# Exploring a minibinder for a DUF861 domain-containing protein

The target was a DUF861 domain-containing protein from Paracoccaceae.

Target sequence: MSHPNVFALTPESSTLAKLEPCSVVPPEAVIDGNPQERGALLLESADGKMVVGIWECTPYAEVFESYPGDEFCQVLSGKVTLTDADGHESTFVAGDSYVVPKGFKGTFRVVESMRKYYALYTG

Starting minibinder: ESEEERIERVGREVLRFIDENGGVTAAEFRKEFGYEELRELNERIQLLRKFVKVLEKSGSERDRETAEFLTAFILRLGKYQPTPEAEEERERLQ

Every structure and outcome here was computed, and nothing about binding was measured.

## Round 1: A72L

A72L ranked far worse than the starting design. In the binder's fourth helix, A72 had rested against target T122, but with leucine the model could not place the binder reliably. The spot may be too tight for a larger side chain. The starting design remained the parent.

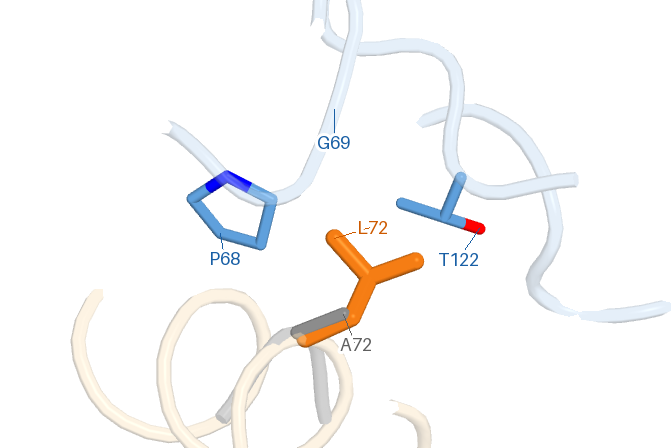
A72L near target P68, G69 and T122, with the old side chain in gray, the new one in orange and target residues in blue. The close-ups each come from a single predicted structure, whose polar contacts are dashed; the text counts only contacts that most of the models share.

## Round 2: T25N, Q46L, G78Q

T25N, Q46L and G78Q together were predicted to diminish binding sharply, and were dropped. Binder loop residue T25 had lain against target E44 and G48. Q46, in the third helix, had grazed target S23 and P27, while G78, in the fourth, had brushed target C22, S23 and V24. The variant had no dependable docked structure, so no single substitution could be blamed.

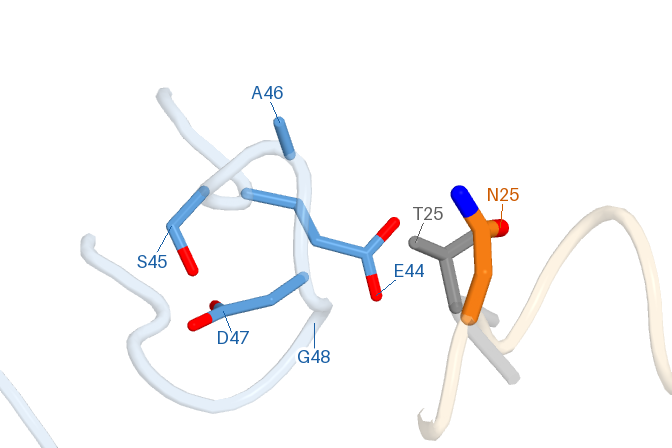
T25N beside target E44, S45, A46, D47 and G48.

## Round 3: G23S

G23S ranked better and gave a new parent. The binder's loop glycine had made no consistent contact, whereas serine just reached target D47. Binder Q81 also came up against target G39. A small polar side chain plausibly suited the edge of this acidic target loop.

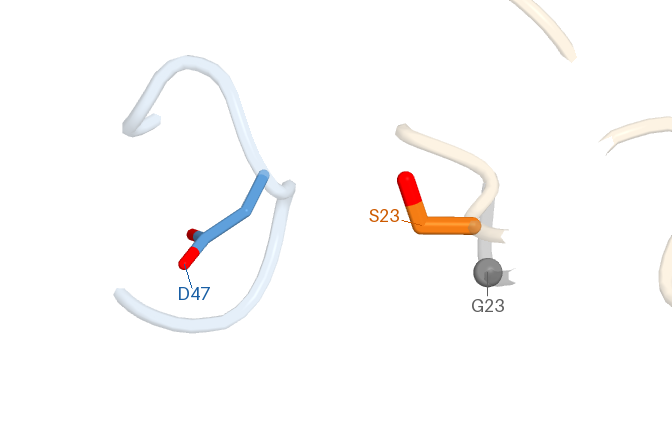
G23S next to target D47.

## Round 4: N42K, Q81P, E89A

The combination of N42K, Q81P and E89A was predicted to boost binding greatly, and all three were carried forward. In the binder's third helix, K42 touched target S23 more lightly than asparagine had. Loop residue 81 traded a hydrogen bond to the backbone of target A40 for nonpolar contact there, while staying against E20 and G39. In the fifth helix, A89 skimmed target A40, L41 and L42, where glutamate had made no lasting contact.

Elsewhere, binder L41 met target S23, binder K79 met target V24, and binder R90 met target F7. Proline may have stiffened the loop, and removing a glutamate may have suited the acidic target, but the effects were not separated.

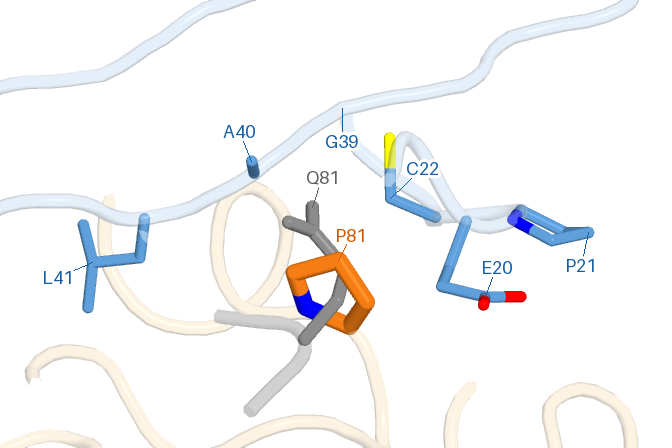
Q81P among target E20, P21, C22, G39, A40 and L41.

## Round 5: Y80A

Y80A made the design more likely to bind, by the model, and was kept. Alanine at this binder loop position still touched target L41, so that contact did not require a ring. Binder P81 gained target C22, while binder L41 lost target S23. Trimming the side chain perhaps let the loop settle more comfortably.

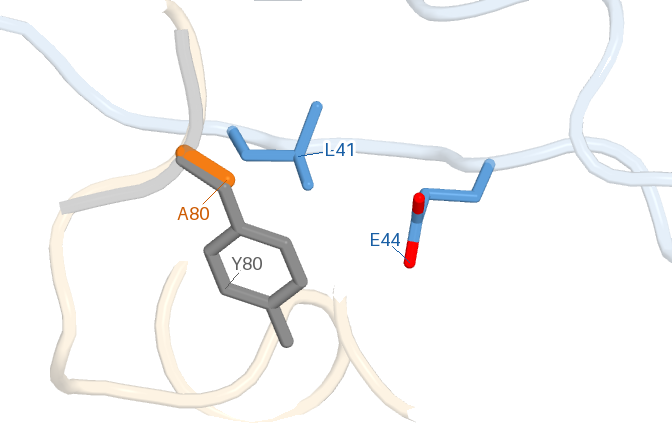
Y80A with target L41 and E44.

## Round 6: A26Y

A26Y was expected to hurt, so alanine stayed. Tyrosine in the binder's second helix preserved the backbone hydrogen bond to target E44 and added packing against target L41 and E44. Binder Q46 also reached target P27. These gains did not explain the poorer ranking.

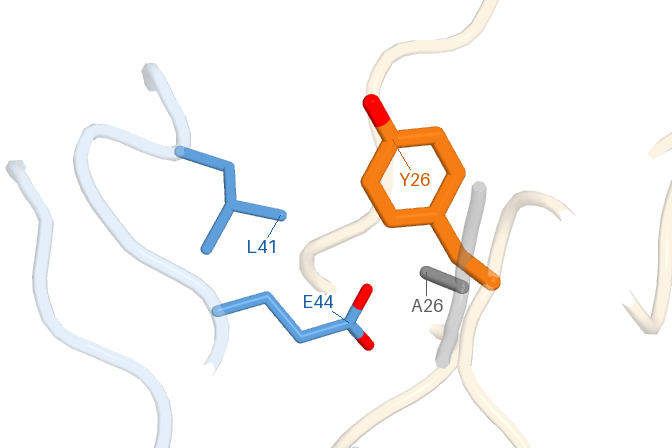
A26Y alongside target L41 and E44.

## Round 7: L38V, P84S, A86G

With L38V, P84S and A86G, the design ranked worse, and the parent stood. Shortening L38 in the binder's third helix kept target P21 but lost C22. In the loop, P84 had only grazed target E20, whereas serine lay against E20 and A40 and hydrogen-bonded to the backbones of target K18 and L41. In the fifth helix, G86 exchanged alanine's contact with target L42 for a backbone hydrogen bond with target L41.

Lost nonpolar packing and glycine's weak helix preference may have outweighed the new bonds, though no substitution was tested alone.

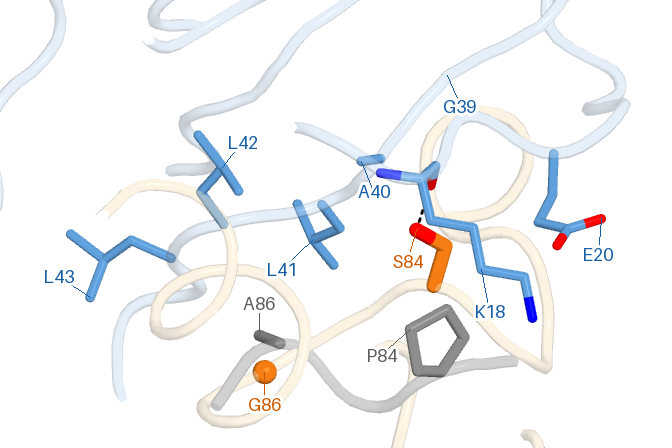
P84S and A86G near target K18, E20 and the stretch from G39 to L43.

## Round 8: K42Y

The model judged K42Y less likely to bind, and lysine was retained. Binder K42 had leaned on target S23. Tyrosine spread across P21, C22 and S23 and hydrogen-bonded to the C22 backbone, while binder R49 gained hydrogen bonds to target S23.

However, binder A27 lost its bond to target E44, binder L38 lost target C22, and binder P81 lost target A40. The ring seemed to win local contacts at the expense of the wider fit.

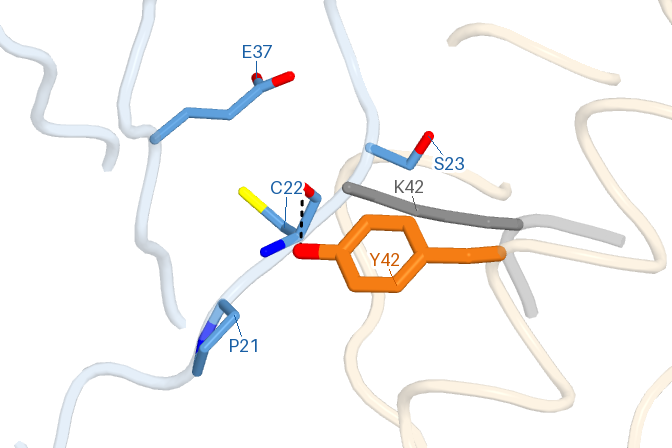
K42Y beside target P21, C22, S23 and E37.

## Round 9: S23F

S23F ranked far worse and was discarded. In the parent, binder S23 sat against target D47 and hydrogen-bonded to its backbone. Phenylalanine, which has no hydroxyl to offer, found no stable partner, and binder P81 lost target G39 and A40. Since serine had also beaten glycine, a small hydrogen-bonding side chain appeared to suit this position.

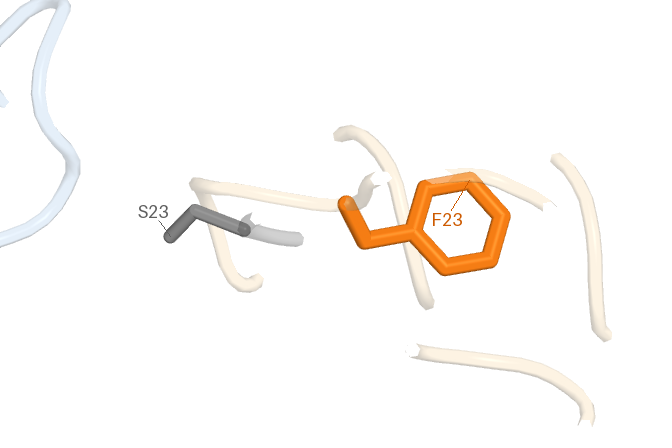
S23F, with the old binder laid onto the new pose and no target residue close enough to draw.

## Round 10: A27W, L75D, L93N

A27W, L75D and L93N were together expected to hurt badly, and none was kept. Binder residue 27, in the second helix, went from a backbone hydrogen bond with target E44 to a glancing touch. L75, in the fourth helix, had covered target Y67, P68 and L120, but aspartate held only P68. L93, in the fifth, had nestled against target S13, A17 and L42, and asparagine let go of them.

The binder shifted, and its R76 lost packing against target K49 and T122. Making both leucines polar probably cost hydrophobic burial, although the tryptophan could also have contributed.

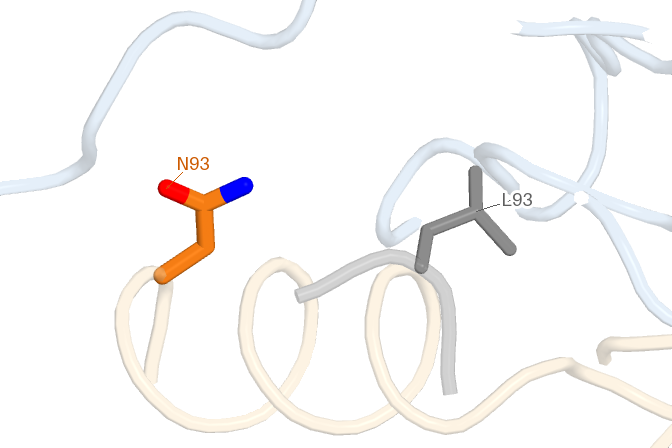
L93N, with the old binder laid onto the new pose and no target residue near enough to show.

## Round 11: S23H, P81Y, R90D

The set S23H, P81Y and R90D ranked far below the parent and was set aside. Binder H23 still touched target D47 but lacked serine's hydrogen bond. P81 had fitted among target E20, C22, G39 and A40, whereas tyrosine merely skimmed P21 and C22. In the fifth helix, R90 had lain against target F7 and L42 and bonded to the L42 backbone. Aspartate instead formed a salt bridge with target K18, uncomfortably near the like charge of target E20.

Backbone hydrogen bonds from binder A27 to target E44 and binder G78 to target S23 also vanished. Any of these losses could have mattered.

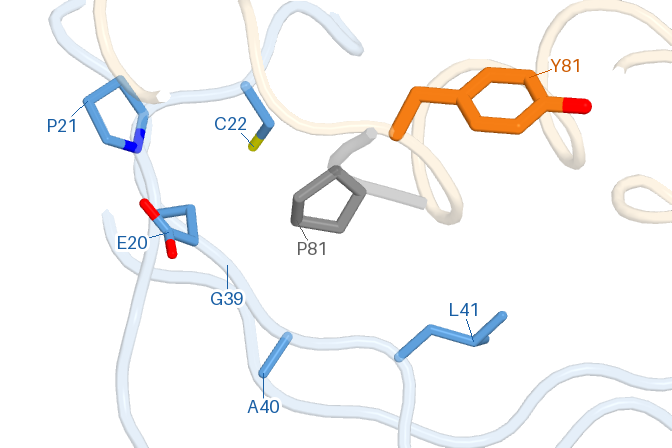
P81Y with target E20, P21, C22, G39, A40 and L41.

## Round 12: P84F, E91R, L93I

P84F, E91R and L93I were jointly expected to help, and the variant became the parent. Where binder P84 had brushed target E20, phenylalanine rested on target L41 and E44. In the fifth helix, I93 preserved leucine's contacts with target S13, A17 and L42 and added a backbone hydrogen bond to S13. Residue 91 stayed clear of the target, though its charge reversal may have suited an acidic partner.

Binder T83 gained a hydrogen bond to target E20, and binder R92 reached target A17, while binder T25, A80 and P81 each shed some contact. The credit belonged to the set as a whole.

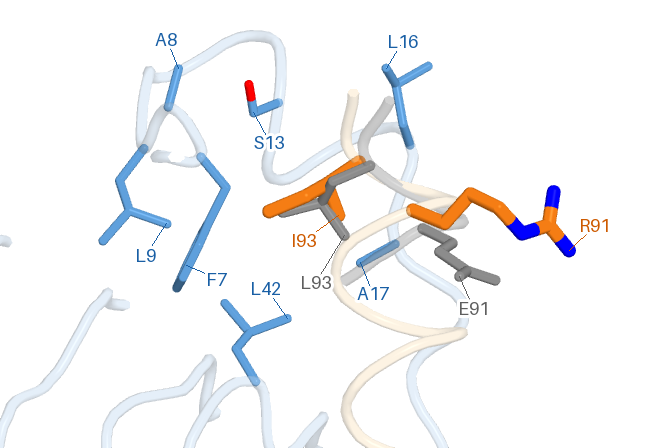
L93I and E91R near target F7, A8, L9, S13, L16, A17 and L42.

## Round 13: T25D, G78I, I93R

Predicted binding fell steeply with T25D, G78I and I93R, leaving the parent in place. Binder T25 had touched target E44, G78 had shared a backbone hydrogen bond with target S23, and I93 had sat against target S13, A17 and L42.

The model found no trustworthy arrangement for the variant. Possible causes included an aspartate beside a glutamate, bulk where the backbones met, and a charge on a largely nonpolar patch.

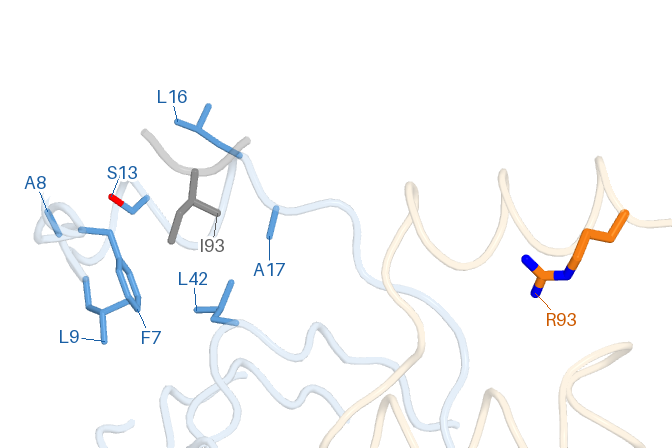
I93R, with the variant laid onto the earlier design's pose, among target F7, A8, L9, S13, L16, A17 and L42.

## Round 14: K79Q

K79Q left the ranking about unchanged and was not adopted. In the binder's fourth helix, K79 had stretched along target V24, Y118 and L120 and formed a salt bridge with target E71. Glutamine engaged only Y118, through packing and a hydrogen bond. The salt bridge therefore seemed replaceable, perhaps because the new bond compensated.

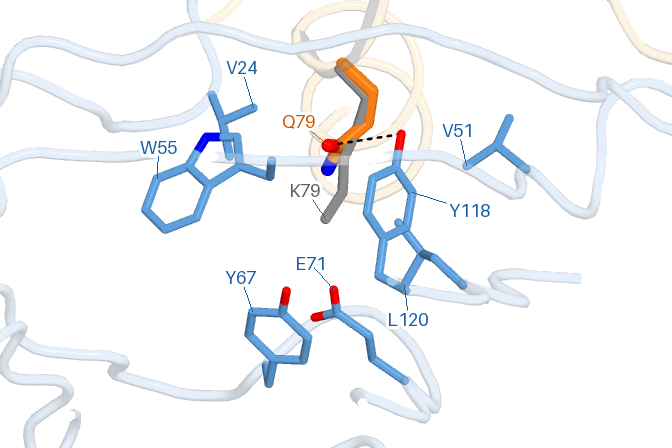
K79Q amid target V24, V51, W55, Y67, E71, Y118 and L120.

## Round 15: F84N

F84N ranked level with the parent, which kept its phenylalanine. Asparagine in this binder loop gave up target E44 but stayed against target L41 and hydrogen-bonded to its backbone. Binder A80 also regained target L41. The tie suggested that the ring was not essential to the gain in round 12.

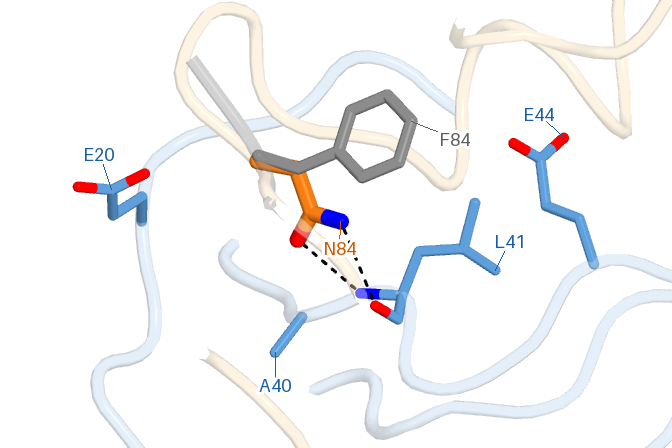
F84N near target E20, A40, L41 and E44.

## Round 16: R49P

R49P was much less likely to bind, by the model, and was rejected. From the binder's third helix, R49 had hydrogen-bonded to the backbone of target V24 and lain against P26. Proline only grazed target E28. Binder L38 also lost target P21 and C22, and binder Q46 lost target P27. Besides removing arginine's reach, proline probably distorted the helix that carried these residues.

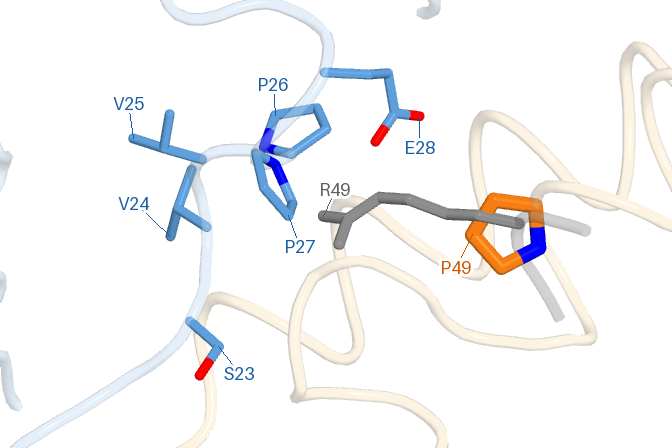
R49P beside the target stretch from S23 to E28.

## Round 17: L75E, A86N, R92M

L75E, A86N and R92M ranked far worse as a group and were not carried forward. Binder E75 kept leucine's contacts with target Y67, P68 and L120 and added a hydrogen bond to Y67. In the fifth helix, N86 pressed on target L42, where alanine had lightly touched target L41, L42 and L43. M92 kept target K18 but lost arginine's contacts with L16 and A17.

Burying a charge at position 75 was a plausible cost, consistent with round 10, although neither acidic substitution was tried alone.

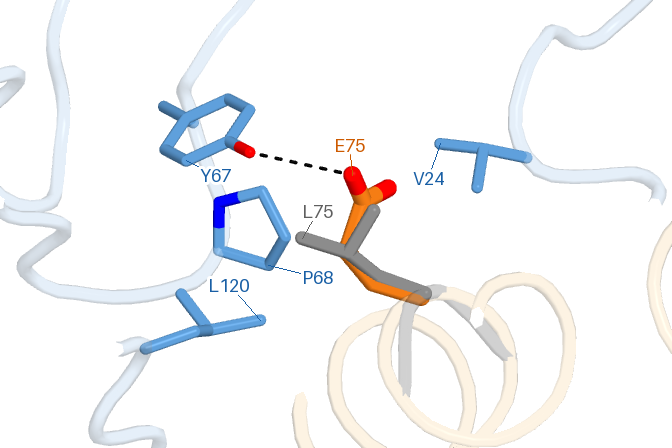
L75E with target V24, Y67, P68 and L120.

## The final design

The best design came from round 12 and carried G23S, N42K, Y80A, Q81P, P84F, E89A, E91R and L93I. It ranked far better than the start, with a confidently predicted interface.

Final sequence: ESEEERIERVGREVLRFIDENGSVTAAEFRKEFGYEELRELKERIQLLRKFVKVLEKSGSERDRETAEFLTAFILRLGKAPPTFEAEEARRRIQ

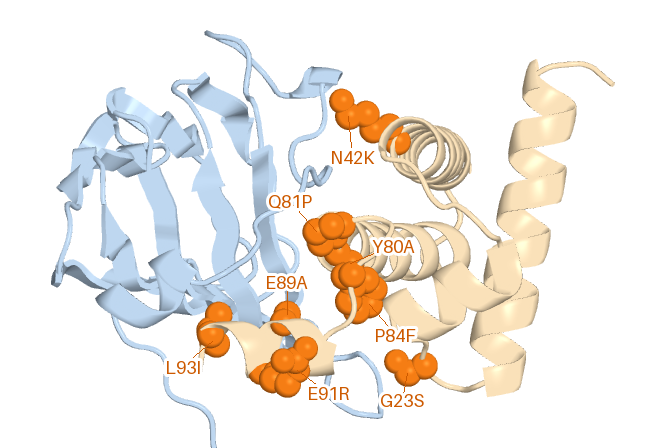
The final complex, with the target in pale blue, the binder in pale orange and side chains that differ from the start as orange spheres.

## What this target wants from a binder

The predictions favored nonpolar side chains on two patches: binder L75 against target Y67, P68 and L120, and isoleucine or leucine at binder position 93 against target S13, A17 and L42. Every variant that made either position polar or charged ranked far worse, though always alongside other substitutions.

Single substitutions gave the firmest guidance. They favored a small alanine at binder position 72 against target T122, serine at 23 for the backbone of target D47, and arginine over proline at 49 for target V24 and P26. Binder position 79 accepted lysine or glutamine, and 84 accepted phenylalanine or asparagine.

The modelled interface also rested on backbone hydrogen bonds from binder A26 and A27 to target E44, and from binder G78 to target S23. Binder R76 gripped target G48 and T122, R90 held target F7 and L42, and L38 and P81 flanked the target's E20 to C22 loop. The evidence for preserving these came mostly from contacts and combined substitutions.

Above all, the predictions favored avoiding needless bulk. Aromatic rings at binder positions 23, 26, 42 and 80 each ranked below a nonaromatic alternative, even when they touched more of the target.